Researcher: An aspartate on a target helix stands out at this site, forming a salt bridge with a lysine in our nanobody's framework. The target is a HEAT repeat-containing protein from Myroides guanonis, possibly just one domain of it.

The target sequence is: MLLRWAIGNTIYITITEDDVEQILHIIQDKENGMSRQMFVAALGKTTSGKAEDVLIKLLDDDEVVVQALEALCRMKSKKSIEKILTLINHPKALVKKEAQKVLKKLS

The starting nanobody is: DVQLVESGGGVVQPGGSLRLSCVASGYNFSTYPHGWYRQAPGKEREKVAHIVNDDLTLYADSAKGRFTISRDESKNTVYLQMNSLRPEDTAAYYCRALDSYPGISYWGQGTLVTVSS

Computed backbone of the complex, before any changes:
């Protein structure tokens, strides 16, 4: 599926817990690339433990890592702290700054 | 003025079918996602189905396998085909159009669906 930013914004606004499984399939398809960013952010509005686990794995995906950090922060995910600590020296400045900000908010 | 007018509600026996229609005017139909929501007495309004584009539809767990959202751009109309209806489907059904930037929703007046023997 080719994703567009406008579609992602719609998902962010309208996501419910019932949507999680379908959204997880979309964001795990790497063919969708950076278009997954708003879909990843939208999972932060849910309470799904399965979504939390996938988001933690997505911290290794440079195309969506910033959105995964934001989503985990919104979820108040204490489980993610250990993985986020590995990002505080990330070579990309934006990722490093976002990881540091999120750690402060989660602590 | 944005207007959404629902129709197709009524009284039907359990196991029956209804097709709801929502005729839209006052905006560029093809650029807005659309959804169907419902509200039973004493309950909060809940999402039933949403069509983001022709390739992406989302359904509440209660609707999956029984309801189908679709649209016809030539008629500016959104549909909800409801099959295998149950008494718990009894509610007022509302059409939603979403202007996703800046995040403003437009709602129809609702159409009543009653499922009873």
């Amino acid at each position: 599926m080719l994703l567009r930013w406008a579609i992602g914004n719609t998902i962010y606004i309208t996501i419910t817990e019932d949507d999680v499984e379908q959204i997880l399939h979309i964001i795990q398809d790497k063919e969708n690339g950076m278009s997954r960013q708003m879909f990843v952010a939208a999972l932060g509005k849910t309470t799904s433990g399965k979504a939390e686990d996938v988001l933690i794995k997505l911290l290794d995906d440079d195309e969506v890592v910033v959105q995964a950090l934001e989503a985990l922060c919104r979820m108040k995910s204490k489980k993610s702290i250990e993985k986020i600590l590995t990002l505080i020296n990330h070579p990309k400045a934006l990722v490093k700054k976002e990881a540091q900000k999120v750690l402060k908010k989660l602590s | 003025d944005v207007q959404l007018v629902e129709s197709g509600g009524g009284v039907v026996q359990p196991g029956g079918s209804l097709r709801l229609s929502c005729v839209a005017s006052g905006y560029n139909f093809s650029t807005y996602p659309h959804g169907w929501y419902r509200q039973a007495p004493g309950k909060e309004r809940e999402k039933v189905a949403h069509i983001v584009n022709d390739d992406l539809t989302l359904y509440a767990d209660s609707a999956k396998g029984r309801f189908t959202i679709s649209r016809d751009e030539s008629k500016n109309t959104v549909y909800l085909q409801m099959n295998s209806l149950r008494p718990e489907d009894t509610a007022a059904y509302y059409c939603r159009a979403l202007d996703s930037y800046p995040g403003i929703s437009y709602w129809g007046q609702g159409t009543l669906v009653t499922v009873s023997s």

Modeller: That pair is target D19 and binder K47, numbered sequentially along each chain rather than by an antibody scheme. All structures and binding outcomes here are computed predictions, not measurements. Each candidate builds on the best design so far, the baseline.

Researcher: The first candidate combines Y59N, R96I and S100T. Binder Y59 grazes target D18 and D19, R96 grazes target I13 and T14, and S100 has a backbone hydrogen bond with target N9. Do these substitutions strengthen binding?

Modeller: No, predicted binding weakens. No reliable pose emerges, and no single substitution can be blamed.

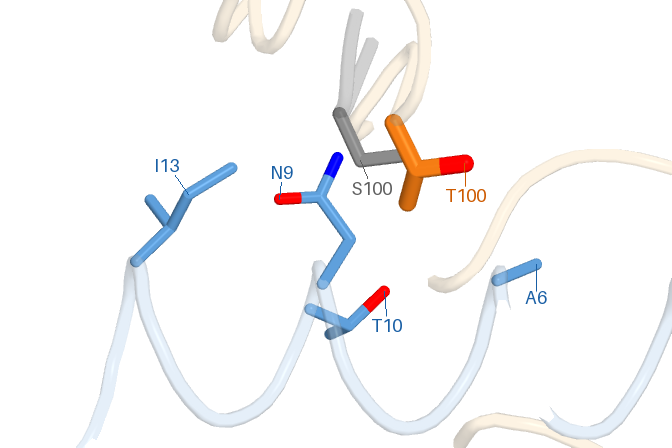
S100T is shown with the old side chain gray, the new one orange, and target A6, N9, T10 and I13 blue. Each close-up shows one of several predicted models, with close polar atoms joined by dashes; the text goes by what most predictions agree on, which may be fewer bonds.

Researcher: In the binder's CDR2, V52 rests against target I7 and T10. Would skipping V52R mean missing a better binder?

Modeller: No, predicted binding declines. The pose is uncertain, but a long, charged arginine probably fits poorly where a compact valine meets isoleucine.

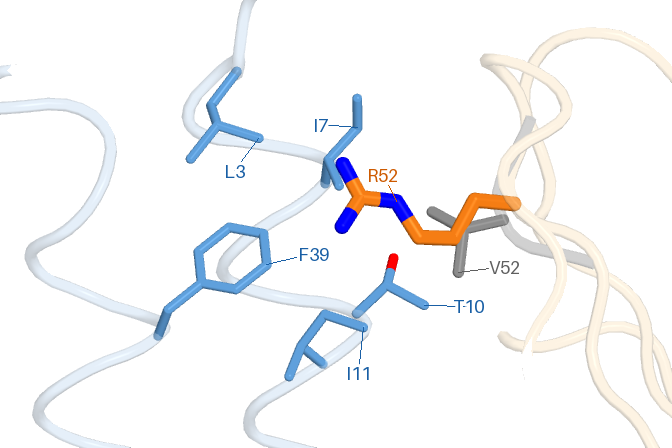
V52R is overlaid on the earlier pose, near target I7, T10 and I11.

Researcher: Take L58F, D99R and S100L. Binder L58 lies against target D19 and Q22, D99 has no stable contact, and S100 bonds to target N9. I claim this candidate binds better. Agree?

Modeller: Agreed, it is predicted to, and it becomes the baseline. F58 keeps leucine's partners and also reaches target I11 and I23. L100 trades the hydrogen bond for packing against target A6 and T10, while R99 finds no lasting partner. Added nonpolar contact may explain the gain, though the substitutions arrive together.

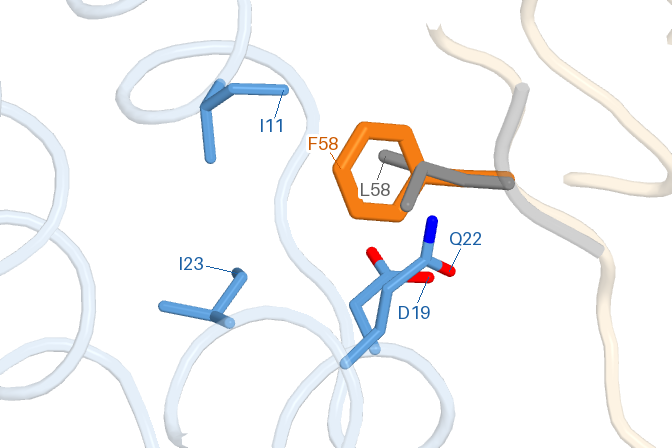
L58F is shown among target I11, D19, Q22 and I23.

Researcher: F58L alone takes that ring away from target I11, D19, Q22 and I23. Is that a stronger binder or a weaker one?

Modeller: A weaker one in the prediction, with no dependable pose. This isolates a benefit of phenylalanine, plausibly its reach to the isoleucines.

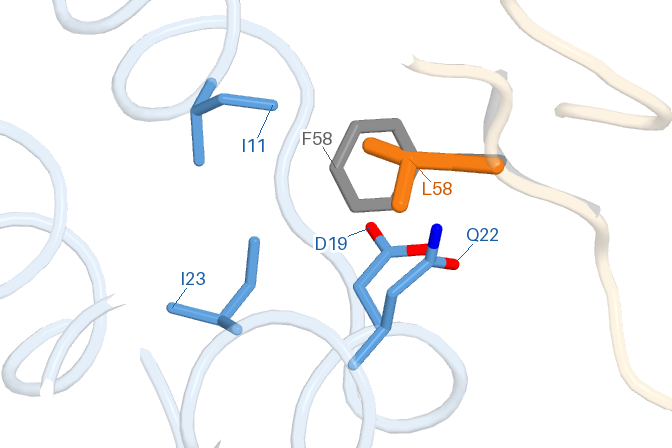
F58L is shown beside target I11, D19, Q22 and I23.

Researcher: Binder H50, in CDR2, presses against target T14. Does H50Q bring stronger binding?

Modeller: Yes, predicted binding is far stronger, and Q50 joins the baseline. It hydrogen-bonds to target T14, suggesting that a flexible amide suits this threonine better than the histidine ring does.

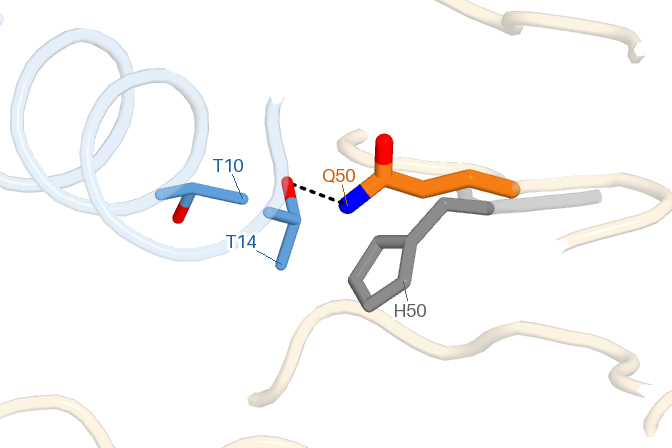
H50Q is shown with target T10 and T14.

Researcher: Y59R replaces the CDR2 tyrosine that brushes target D18 and D19. If I drop it, do I miss an improvement?

Modeller: No, computed binding falls sharply. R59 only skims target D18, and binder K64 loses its hydrogen bond to that residue's backbone. Positive charge near these aspartates is not enough; tyrosine may help position its neighbours.

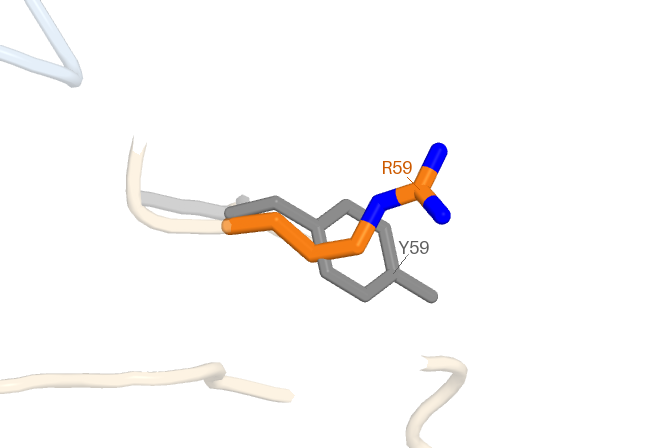
Y59R is shown with no target residue close enough to draw.

Researcher: Binder N53 lightly touches target I7, as Y59 does the target aspartates. Suppose I claim that N53R with Y59D binds better.

Modeller: I disagree; it is predicted to bind far worse, without a trustworthy pose. Aspartate might repel the target's acids, and arginine might suit target I7 poorly, but their effects cannot be separated.

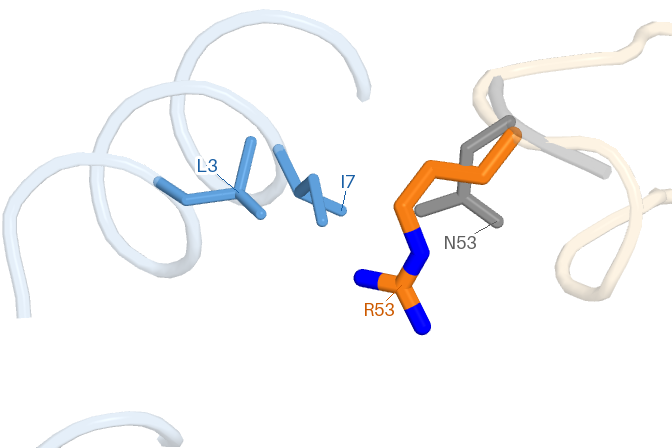
N53R is shown near target L3 and I7.

Researcher: Binder T57 makes a backbone hydrogen bond with target Q22, and Y101 in CDR3 bonds to the backbone of target A6. Is T57P with Y101N stronger or weaker?

Modeller: Much weaker, as modelled. P57 keeps its bond, but N101 has no stable contact. Binder F58 loses target I23, although Q50 gains packing against target T14. Losing the tyrosine's bond may matter, as may proline's constraint on the backbone.

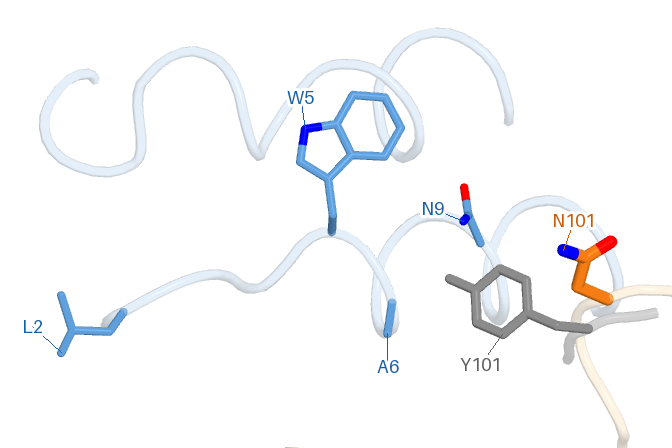
Y101N is shown with target L2, W5, A6 and N9.

Researcher: Does Y59N alone, replacing the tyrosine at the edge of target D18 and D19, improve binding?

Modeller: No, predicted binding weakens. N59 just reaches target D18, and binder K64 again loses its hydrogen bond. That fits a supporting role for tyrosine despite its slight direct contact.

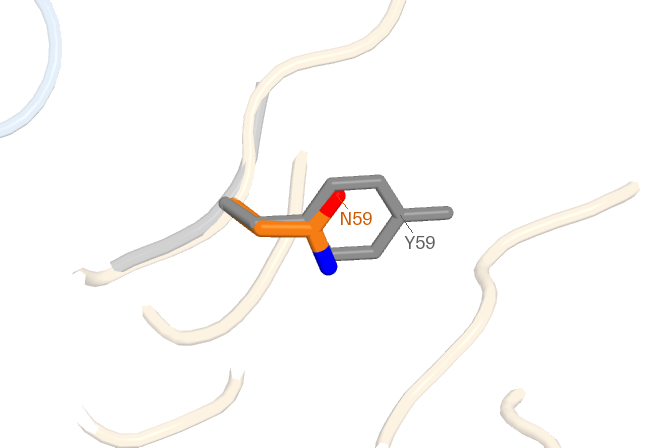
Y59N is shown without any target residue in drawing range.

Researcher: Another candidate pairs that same Y59N with F58M, changing the ring that meets target I11, D19, Q22 and I23. Would leaving it out cost us a better binder?

Modeller: No, its predicted binding is far poorer. M58 keeps the ring's partners, and N59 grazes target D18. Binder K47 loses target T16, while Q50 gains packing against target T14. The contacts hardly explain so large a drop; perhaps flexible methionine fills the space less well.

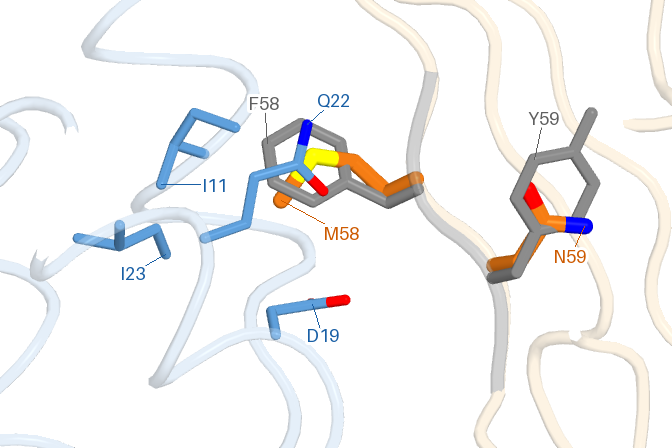
F58M and Y59N are shown with target I11, D19, Q22 and I23.

Researcher: Consider L56F, F58G and R96S. Binder L56 now skims target I7, Q22 and I26, F58 fills the patch around target I11 and I23, and R96 brushes target I13 and T14. My claim is better binding.

Modeller: I disagree; the prediction is far worse, with no reliable pose. Glycine removes the side chain at 58 entirely, a likely cost, though the other substitutions may contribute.

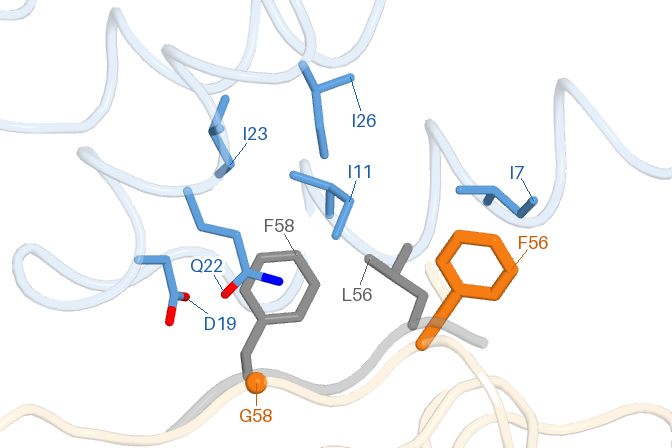
L56F and F58G are overlaid on the earlier pose, near target I7, I11, Q22, I23 and I26.

Researcher: Binder P33, in CDR1, sits against target T10, Q50 bonds to target T14, and F58 covers its usual patch. Do P33V, Q50H and F58L make a stronger or weaker binder?

Modeller: A far weaker one by prediction, and its placement is uncertain. It undoes two favorable substitutions, which probably accounts for much of the loss and leaves P33V unjudged.

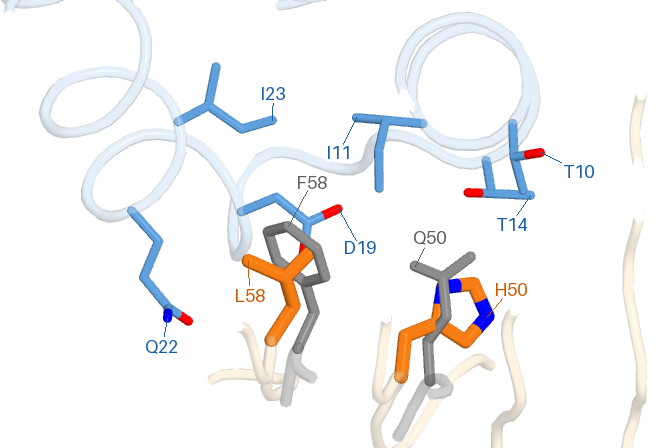
F58L and Q50H are shown with target T10, I11, T14, D19, Q22 and I23.

Researcher: In CDR3, binder L100 contacts target A6 and T10, while G103 has no consistent partner. Do L100S and G103E strengthen binding?

Modeller: Yes, stronger binding is predicted, and both enter the baseline. S100 lies against target N9, E103 against target I13, and Q50 adds packing with target T14. Glutamate may contribute through its carbon chain, since no salt bridge appears, but neither substitution is tested alone.

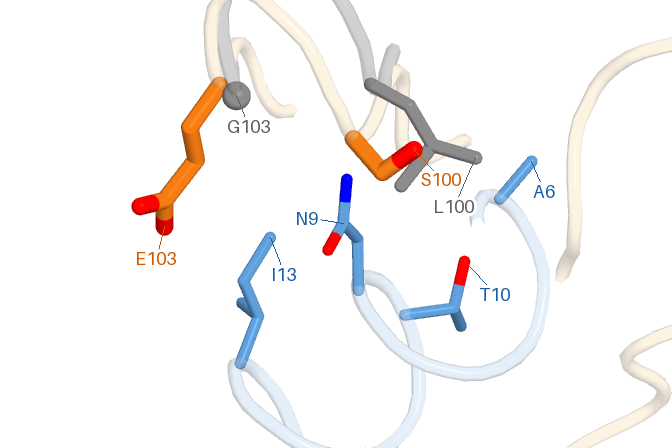
L100S and G103E are shown with target A6, N9, T10 and I13.

Researcher: Binder F58 meets target I11, D19, Q22 and I23, and L98 in CDR3 meets target T10 and I13. Would discarding F58Y with L98Q forfeit a gain?

Modeller: No, expected binding drops steeply, and no credible pose results. Both substitutions bring polar groups toward isoleucines, which may be costly to bury.

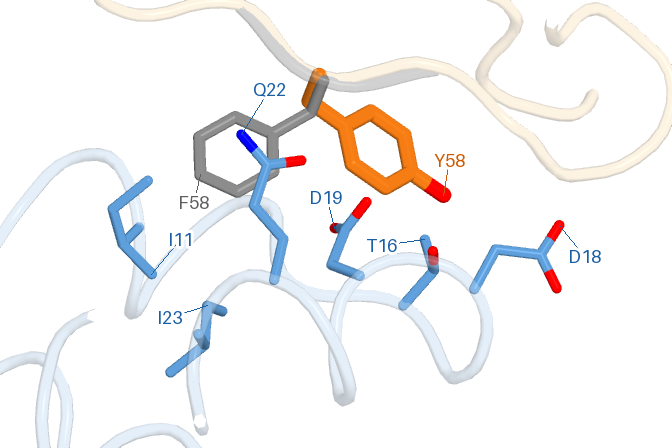
F58Y is overlaid on the earlier pose, near target I11, D19, Q22 and I23.

Researcher: Binder D55, in CDR2, holds no lasting target contact. I claim D55Q binds better. Agree?

Modeller: No, predicted binding is about equal, so the baseline stays. Q55 grazes target M1, while binder Q50 and V52 lose packing with target T14 and T10 respectively. This position seems peripheral.

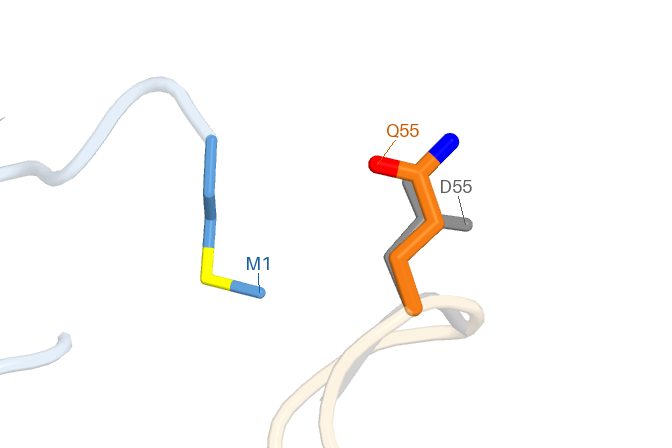
D55Q is shown near target M1.

Researcher: In this baseline, binder L56 rests on target M1. Is L56Y stronger or weaker?

Modeller: Weaker, the model predicts. Y56 settles against target I7 and I26, but binder K47 loses target T16 and F58 loses target I23. The larger ring may gain its contacts by shifting the rest of the interface.

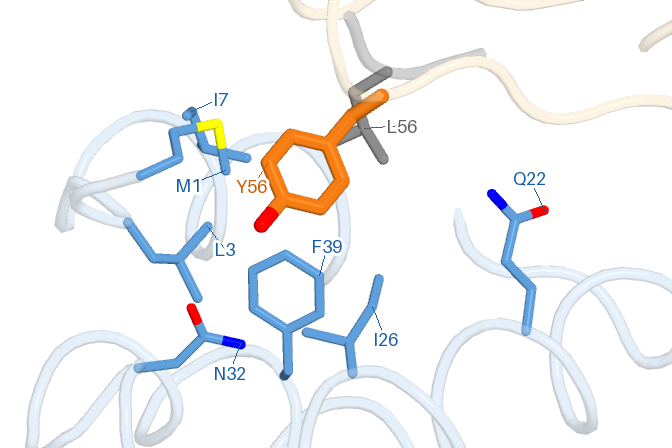
L56Y is shown with target M1, I7, Q22 and I26.

Researcher: Which design comes out best overall?

Modeller: The one carrying H50Q, L58F, D99R and G103E, with serine restored at 100. It is predicted to bind far better than the start, with a confidently modelled interface.

Its sequence is: DVQLVESGGGVVQPGGSLRLSCVASGYNFSTYPHGWYRQAPGKEREKVAQIVNDDLTFYADSAKGRFTISRDESKNTVYLQMNSLRPEDTAAYYCRALRSYPEISYWGQGTLVTVSS

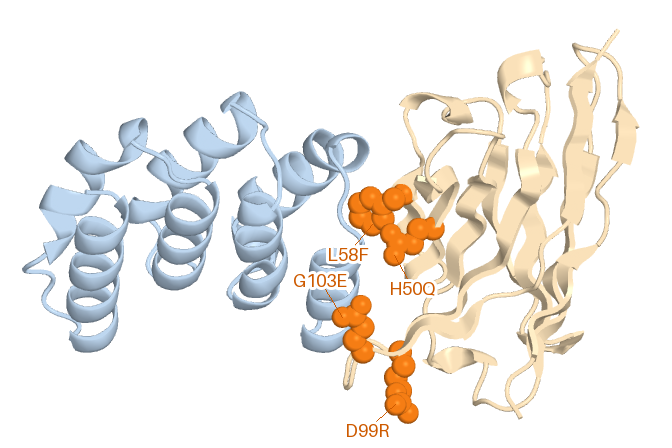
The final complex shows the target pale blue, the binder pale orange, and side chains that differ from the start as orange spheres.

Researcher: What does this target want from a binder?

Modeller: The predictions most clearly favor two CDR2 residues: phenylalanine at 58, spanning target I11, D19, Q22 and I23, and glutamine at 50, hydrogen-bonding to target T14. Nonpolar binder residues P33, V52 and L98 cover target I7, T10 and I13, while framework K47, D61 and K64 engage the region around target D18 and D19. In CDR3, S100 and E103 are favored as a pair, and R99 has no demonstrated role.

The predictions also favor keeping leucine at 56 and tyrosine at 59, however little that tyrosine touches. They argue against arginine at 52, shrinking the side chain at 58, adding polarity at 58 and 98 together, and combining T57P with Y101N.